Mutating an antibody Fv against a Dyadobacter DUF695 protein

The target was a DUF695 domain-containing protein from an unclassified Dyadobacter, possibly a single domain of the full protein. The binding site spanned several strands and their adjoining loops.

Target sequence: MQSEFYPFQADDTRLYFDFLSVSPEKTIRKAVIFTPLSARKMFNLALVDVRPDGSVCDKTISNNGDFEKIMATVFQCVARFFEYYPWAQVYLQANTPARNRLYRIIISKELSQIKKYYEIYGTNDSVTEPFEVEKEYHHYIIKFKRI

Starting antibody Fv: VH: QVQLPESGPRLVKPSETLSLTCSVSGESITTFGRYYTWIRQHPGKGLEWIGNIDYLRSTSYSPSLKTRLTISIDTSKNQFYLRLNSATAADTAVYYCARDAELIDPSGNTSTRMGVWGQGTTVTVSS VL: DIVMTQSPLSLPVTPGEPASISCRSSQSLVYSNGLTWLDWYLQKPGQSPQLLIYLASNRVSGVPDRFSGSGSGTYFTLKISRVEAEDVGVYYCMQDFGEPDTFGQGTKVEIK

The predicted pose of the binder on its target:
Amino acid sequence: MQSEFYPFQADDTRLYFDFLSVSPEKTIRKAVIFTPLSARKMFNLALVDVRPDGSVCDKTISNNGDFEKIMATVFQCVARFFEYYPWAQVYLQANTPARNRLYRIIISKELSQIKKYYEIYGTNDSVTEPFEVEKEYHHYIIKFKRI
Amino acid sequence: QVQLPESGPRLVKPSETLSLTCSVSGESITTFGRYYTWIRQHPGKGLEWIGNIDYLRSTSYSPSLKTRLTISIDTSKNQFYLRLNSATAADTAVYYCARDAELIDPSGNTSTRMGVWGQGTTVTVSS
Amino acid sequence: DIVMTQSPLSLPVTPGEPASISCRSSQSLVYSNGLTWLDWYLQKPGQSPQLLIYLASNRVSGVPDRFSGSGSGTYFTLKISRVEAEDVGVYYCMQDFGEPDTFGQGTKVEIK
Repeated sequence: MQSEFYPFQADDTRLYFDFLSVSPEKTIRKAVIFTPLSARKMFNLALVDVRPDGSVCDKTISNNGDFEKIMATVFQCVARFFEYYPWAQVYLQANTPARNRLYRIIISKELSQIKKYYEIYGTNDSVTEPFEVEKEYHHYIIKFKRI
Repeated sequence: QVQLPESGPRLVKPSETLSLTCSVSGESITTFGRYYTWIRQHPGKGLEWIGNIDYLRSTSYSPSLKTRLTISIDTSKNQFYLRLNSATAADTAVYYCARDAELIDPSGNTSTRMGVWGQGTTVTVSS
Repeated sequence: DIVMTQSPLSLPVTPGEPASISCRSSQSLVYSNGLTWLDWYLQKPGQSPQLLIYLASNRVSGVPDRFSGSGSGTYFTLKISRVEAEDVGVYYCMQDFGEPDTFGQGTKVEIK
């Protein structure tokens, strides 16, 4: 979708992306990081704040009032990841209940556009099923539709 | 102890469809993190990955076979299938099915790797 | 496709002596978290392949400790410290980082 998103940079592996979240009050450096898991073909997606010393923080809920723009940026990063790794699965788990609700809201809002290019699933108690807007999930799996 | 029996016709005529079944025992084919894989080995040659179907029922195919290849599942029978259209003599091989197994290292970390293999079935494509 | 190249392709051995097999990938299989998407298989005569080493260096339970795997980046080694007669067969390296999954050509280990 052509939602407004922040400019971002990617490393050569397409596993690390960073961008600046900007408001009148502050600028926050964000990173989208894909980390291979020991489960085959699976990568963890993390959205984190990057501190000045280069360390990352995944416990802060950034609130520049721009969560939709941040998530649009994350979707662009996911698209670039899948250009390089179209066979992979992306594991997404929120680190707080508040962030989990936000992920669910955004996924629900954008579901028809997401489904054009991706399959998206939710998991509870080891049961994985196609994402349903009425349900809460412990984590989410995103897979590129390969036609 | 663990078995993934392959079954299907052992002789296939050229231009016909090569069809094989892998029966999965001991778990649901939709168990989280599982990949169910077809691999073949031509006479006197090495191993070739054909494709897989994952726990999300999504398929991945070898690019060289993709236009002729279908991998599918029947969850009620706990089986997955290989269908290779327009068979030629070049498709003569031993066909294996395999699945991911959970492996635990000495530190207690779990990995999923292709650790369970069937015994293989020979398919000959010949007039 | 990620190309996996094994050397040697044939390895005659004397029982009790060490053996070493190399595998080279056309691109790196190692990530910043230390995971290396490289596995080793043995296919004994008349048998299905069996997984020996996973993620470059981890032995599957029940695999003798005379087998060890090592390597980083694009170059990987399987070593047998003291070859036994039961170790004969064809050894394959395999990557599953990329698609398609790809195997090396195989290294046939046999008693000379």

Residues are numbered sequentially along each chain, not by an antibody scheme. All structures and binding effects described here were predicted by computation, and none was measured in a laboratory.

On the target, a loop carrying R40 and K41 faced aspartates from the third complementarity-determining regions, CDR-H3 and CDR-L3. Nearby, target P36 lay against CDR-L1, while the strand residues Q89, Y121, T128 and K143 met CDR-H2. Each round mutated the best design so far, called the parent sequence.

1. Light-chain Y31H changed a CDR-L1 tyrosine that rested against target L15 and P36. Predicted binding was greatly reduced. The histidine only grazed target W87, and the antibody shifted, gaining CDR-H1 contacts but losing the bonds from heavy-chain D54 to target Q89 and K143. The smaller, more polar ring probably could not hold the same place against the proline.

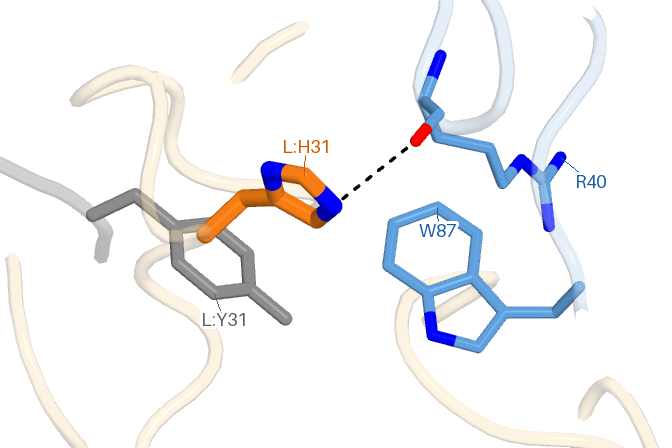
Light-chain Y31H, with the old side chain in gray, the new one in orange, and target R40 and W87 in blue. Only one of the repeated predictions is pictured each time, with dashes for its possible hydrogen bonds; the description keeps to bonds found in a majority of the models.

2. Heavy-chain L56F replaced a CDR-H2 leucine nestled among target Y121, T128 and K143. The mutation was predicted to diminish binding sharply. No reliable bound arrangement emerged, so new contacts could not be assigned. Phenylalanine is also hydrophobic, but its rigid ring may have been too large for this space.

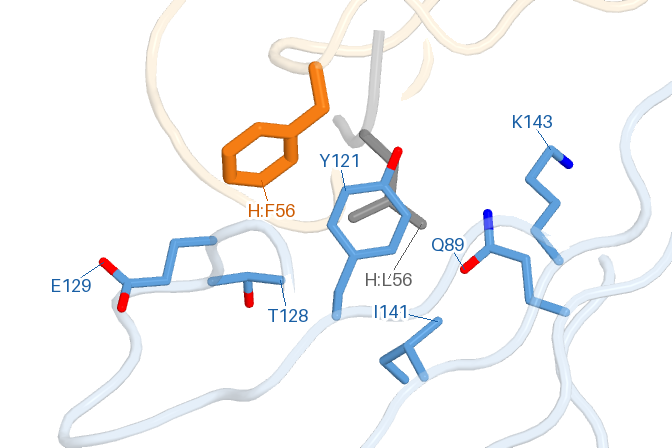
Heavy-chain L56F in an overlay with target Q89, Y121, T128 and K143.

3. Heavy-chain Y55V + light-chain F97W altered two aromatic residues. The CDR-H2 tyrosine lay against target Q89 and T128 and hydrogen-bonded to Q89, while the CDR-L3 phenylalanine brushed target K41 and W87. The modelled interface deteriorated severely, and the antibody could not be placed with confidence. Valine lacks tyrosine's reach and hydroxyl, although the bulk of tryptophan could equally have been responsible.

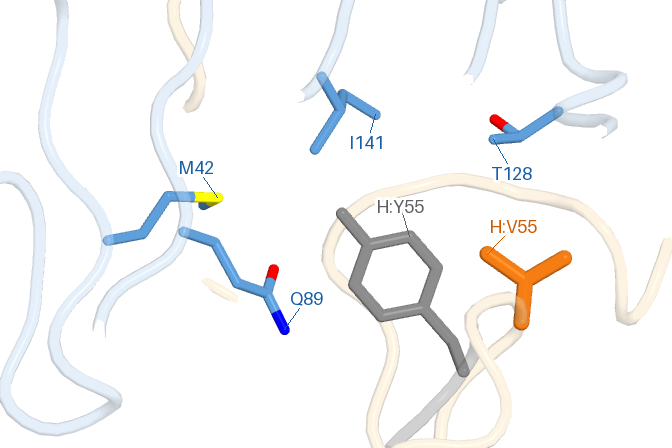
Heavy-chain Y55V with target M42, Q89, T128 and I141.

4. Light-chain F97L changed only the phenylalanine that skimmed target K41 and W87. It was expected to hurt binding badly, and it gave no dependable complex. Such faint contacts did not explain so large an effect. The ring may instead have supported CDR-L3, where neighboring residues engaged target R40 and K41.

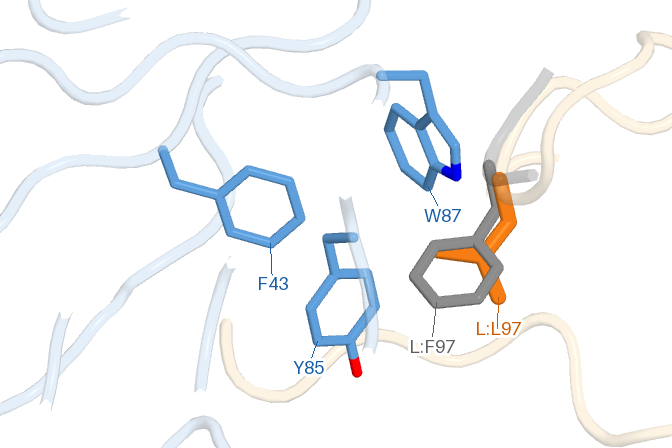
Light-chain F97L in an overlay with target F43, Y85 and W87.

5. Heavy-chain L56Y + light-chain G98R replaced the leucine against target Y121, T128 and K143, and a CDR-L3 glycine whose backbone hydrogen-bonded to target K41. Predicted binding fell steeply, leaving the antibody's position uncertain. A ring may again have crowded the leucine's site, and arginine would have brought bulk and positive charge toward a basic loop. Their effects could not be separated.

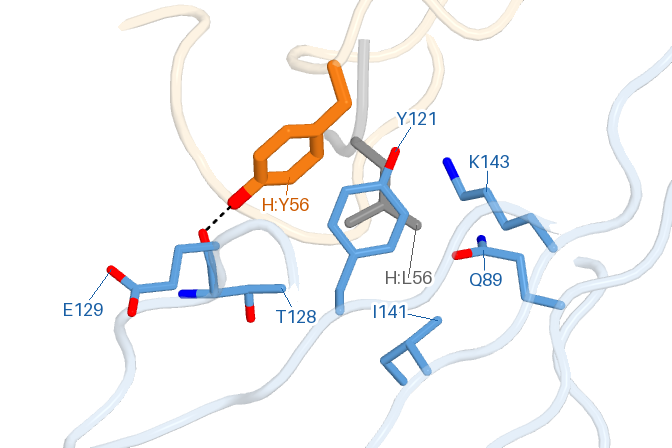
Heavy-chain L56Y with target Q89, Y121, T128 and K143.

6. Heavy-chain S60T + light-chain F97D changed a CDR-H2 serine in marginal contact with target R146, along with the phenylalanine near target K41 and W87. The pair was predicted to diminish binding greatly, and no trustworthy arrangement was found. As in round 4, removing the ring may have unsettled CDR-L3, though the threonine could have contributed.

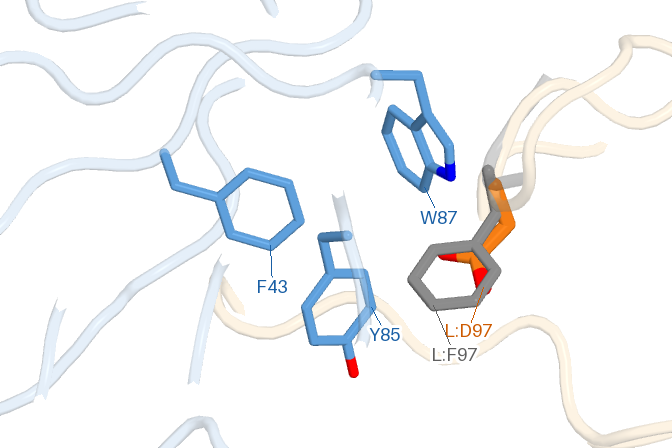
Light-chain F97D in an overlay with target F43, Y85 and W87.

7. Heavy-chain Y35E + light-chain D101Y altered CDR-H1 and CDR-L3. The original tyrosine touched target K41 and hydrogen-bonded to Q89, and the aspartate formed salt bridges with target R40 and K41. The modelled interface deteriorated drastically, with no well-defined placement. Removing a negative charge beside the basic loop was a plausible cause, and the added glutamate evidently did not rescue the pair.

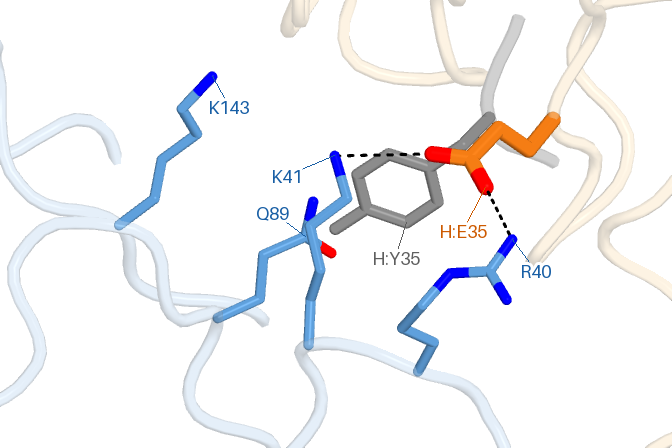
Heavy-chain Y35E with target R40, K41, Q89 and K143.

8. Light-chain Y31F + F97M replaced the tyrosine on target L15 and P36 and the phenylalanine bordering target K41 and W87. Predicted binding was much reduced. In a shifted complex, light-chain F31 lay against target Y85 and W87, the methionine made no lasting contact, and CDR-H3 lost hydrogen bonds to target S38 and R40. Either the missing hydroxyl or a disturbed CDR-L3 could have caused the shift.

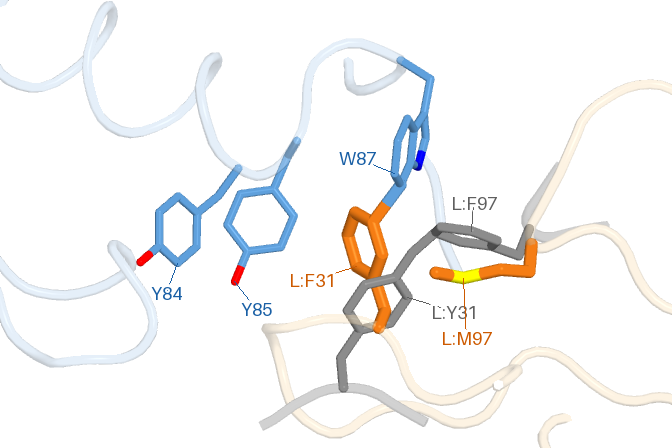
Light-chain Y31F + F97M in an overlay with target Y84, Y85 and W87.

9. Light-chain D101Y, now alone, removed the aspartate that paired with target R40 and K41. This was expected to hurt binding severely, and no credible complex formed in the model. A bulky, neutral tyrosine cannot make salt bridges, which suggested that the charge pairing mattered. This mutation was enough to account for round 7, leaving the effect of heavy-chain Y35E unknown.

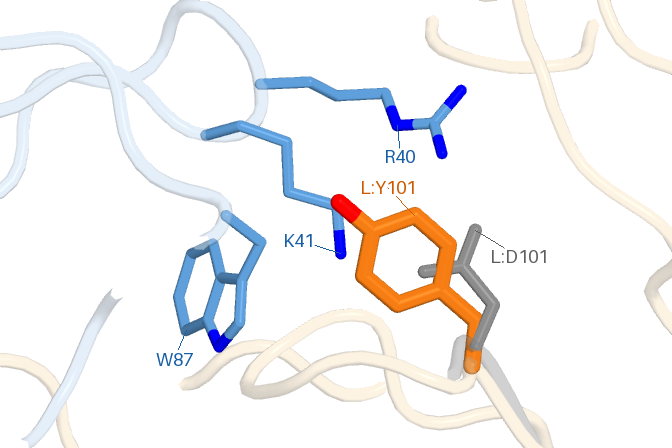
Light-chain D101Y in an overlay with target R40, K41 and W87.

10. Light-chain Y31N + D96E changed the tyrosine against target L15 and P36, and a CDR-L3 aspartate with a salt bridge to target R40 and a backbone hydrogen bond to K41. The modelled interface deteriorated greatly. Glutamate kept the aspartate's interactions, but asparagine scarcely reached target P36, and light-chain G98 lost its bond to target K41. Every replacement of this tyrosine had now loosened its contact with the proline, suggesting a need for the whole side chain, though the longer acid may also have strained CDR-L3.

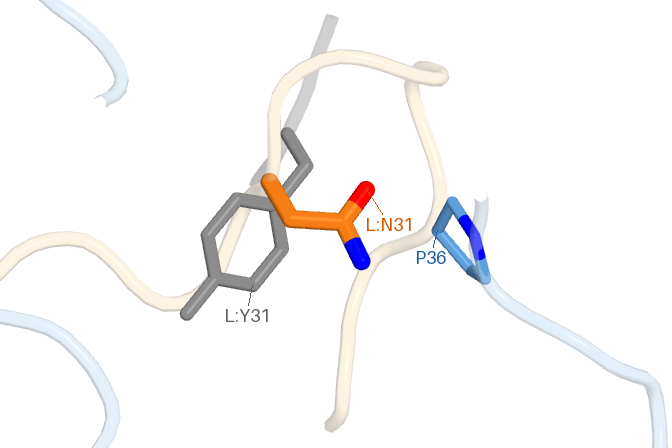
Light-chain Y31N in an overlay with target P36.

11. Heavy-chain R57G removed a CDR-H2 arginine that had no persistent contact with the target. Predicted binding was improved, and this variant replaced the starting design as the parent sequence. Glycine made no steady contact either, but heavy-chain S60 gained a hydrogen bond to target R146, and heavy-chain T112 traded its bond to target R40 for a backbone bond with S38. Contacts from heavy-chain F32 to target H139 and light-chain D96 to target K41 were lost. The benefit was presumably indirect, through a more adaptable loop or less positive charge near a basic surface.

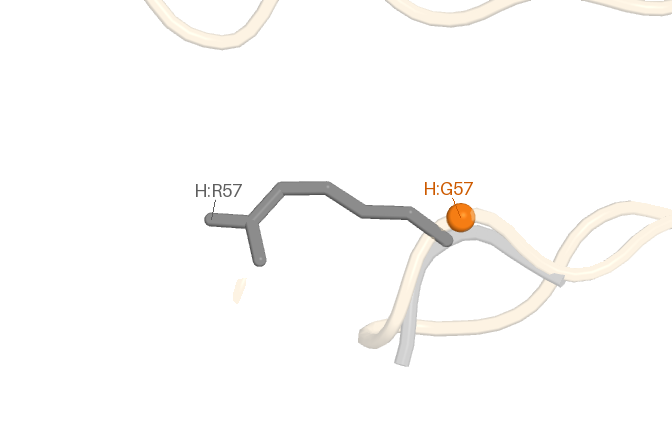
Heavy-chain R57G, with no target residue near enough to be drawn.

12. Heavy-chain S58W + T112I replaced a CDR-H2 serine that just reached target E119 and K143, and the CDR-H3 threonine that bonded to target S38 and touched A39. The pair was predicted to boost binding and was carried forward. Tryptophan spread across target E119, K143, F144 and K145 and hydrogen-bonded to Y121, while isoleucine preserved the threonine's contacts. The contacts with target H139 and K41 lost in round 11 returned. The broad indole ring probably covered underused surface, although neither mutation was tested alone.

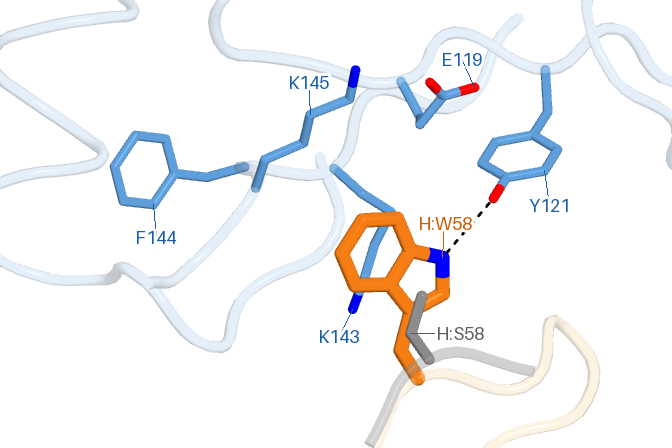
Heavy-chain S58W with target E119, Y121, K143, F144 and K145.

13. Heavy-chain Y55L + light-chain D96A removed the tyrosine on target Q89 and T128 and the aspartate engaging target R40 and K41. Predicted binding dropped far below that of the parent sequence, and the bound geometry was unresolved. Leucine could not supply the tyrosine's hydrogen bond, nor alanine the salt bridge, so either loss might have been responsible.

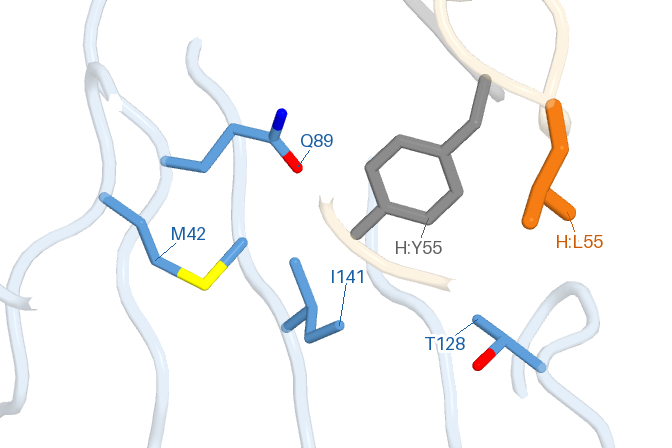
Heavy-chain Y55L with target M42, Q89, T128 and I141.

14. Heavy-chain S111G + I112A trimmed adjacent CDR-H3 residues. The serine lightly touched target S38, and the isoleucine shared a backbone hydrogen bond with S38 and leaned on A39. Together the mutations were expected to hurt binding greatly, and they yielded no reliable placement. Although a backbone bond needs no particular side chain, smaller residues may have reduced packing and left the loop too mobile.

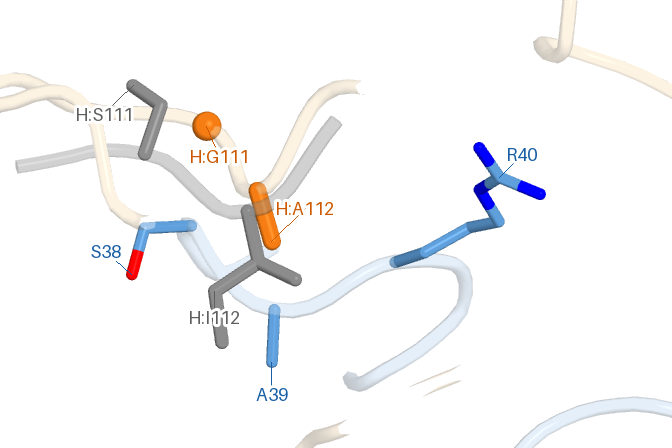
Heavy-chain S111G + I112A with target S38, A39 and R40.

15. Heavy-chain L56I + light-chain D96E changed the leucine against target Y121 and T128 and the aspartate at target R40 and K41. The modelled interface deteriorated sharply. Both new residues retained those contacts, isoleucine also reached target K143, and heavy-chain D54 gained a hydrogen bond to target Q89. However, heavy-chain W58 lost its contact with target K145, heavy-chain T110 its bond to target S38, and light-chain N33 its packing against target T35. Local contacts did not explain the outcome, so small changes in shape may have spread across the interface.

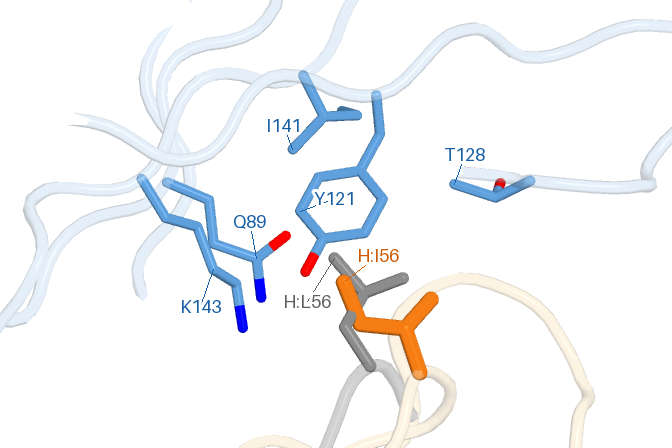
Heavy-chain L56I with target Q89, Y121, T128, I141 and K143.

16. Heavy-chain Y36N + light-chain P100L changed residues in CDR-H1 and CDR-L3 that had no stable contact with the target. The pair was expected to help binding and entered the parent sequence. Neither new residue engaged the target steadily, but heavy-chain I112 now packed against target S38, and light-chain D96 against target R40. Meanwhile, heavy-chain Y35, D54 and T110 lost polar interactions with target Q89, K143 and S38, respectively. The loops may have settled differently, but this exchange did not clearly explain the gain or credit either mutation.

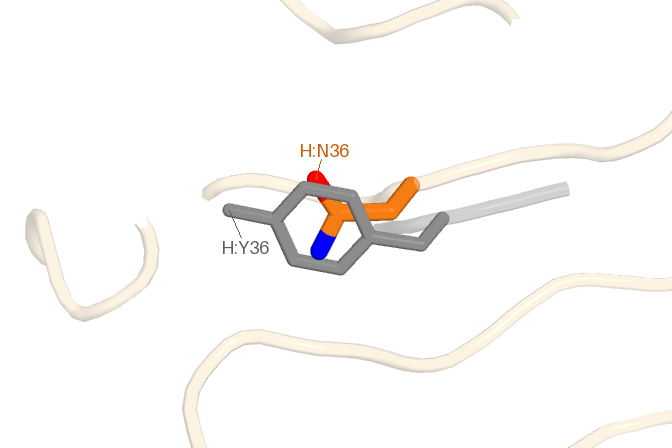
Heavy-chain Y36N, with no target residue near enough to be drawn.

17. Heavy-chain F32K + W58D put charges in place of two rings. The CDR-H1 phenylalanine sat among target M42, Y91, H139 and I141, and the tryptophan covered target E119 and K143 while bonding to Y121. Predicted binding was reduced, so the parent sequence was kept. Lysine retained only the contact with target H139, and the new aspartate and heavy-chain D54 each formed a salt bridge with target K143. These charge pairs apparently did not repay the lost aromatic packing.

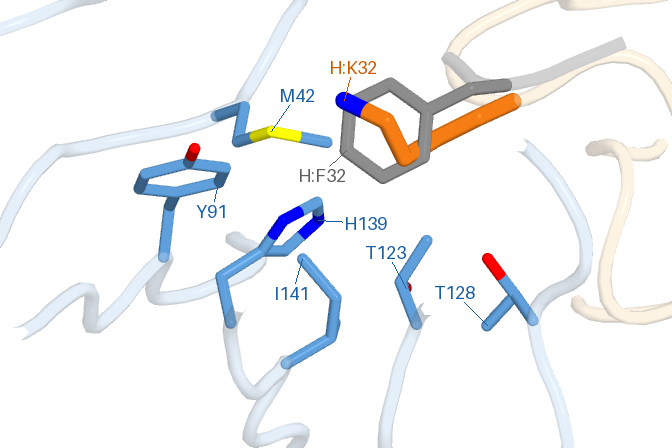
Heavy-chain F32K with target M42, Y91, H139 and I141.

The best design came from round 16 and carried heavy-chain Y36N + R57G + S58W + T112I with light-chain P100L. Its predicted binding was greatly improved over the start, and its interface was modelled with confidence.

Final antibody Fv: VH: QVQLPESGPRLVKPSETLSLTCSVSGESITTFGRYNTWIRQHPGKGLEWIGNIDYLGWTSYSPSLKTRLTISIDTSKNQFYLRLNSATAADTAVYYCARDAELIDPSGNTSIRMGVWGQGTTVTVSS VL: DIVMTQSPLSLPVTPGEPASISCRSSQSLVYSNGLTWLDWYLQKPGQSPQLLIYLASNRVSGVPDRFSGSGSGTYFTLKISRVEAEDVGVYYCMQDFGELDTFGQGTKVEIK

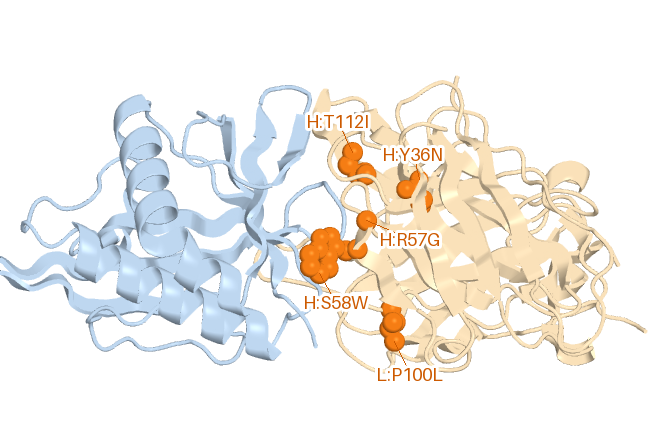
The whole final complex, with the target in pale blue, the antibody in pale orange, and side chains that differ from the start as orange spheres.

The predictions favored a binder that met the target's basic loop with acidic side chains: heavy-chain D100 and light-chain D96 at target R40, and light-chain D101 at both R40 and K41. Light-chain E99 added a salt bridge to target R146. Along the same loop, light-chain G98 and heavy-chain I112 supplied backbone hydrogen bonds, and beside target P36, tyrosine was the preferred residue at light-chain position 31.

On the strands, the predictions favored aromatic and hydrophobic heavy-chain residues: F32 against target M42, Y91, H139 and I141, Y55 bonding to target Q89, L56 against target Y121 and T128, and W58 across target E119 and K143. They also favored glycine at heavy-chain position 57 and phenylalanine at light-chain position 97, despite little direct contact. They argued against rings at heavy-chain position 56 and against removing acids beside the basic loop. From paired mutations only, they also discouraged lengthening light-chain D96, trimming heavy-chain positions 111 and 112, and exchanging well-packed rings for charged or smaller side chains.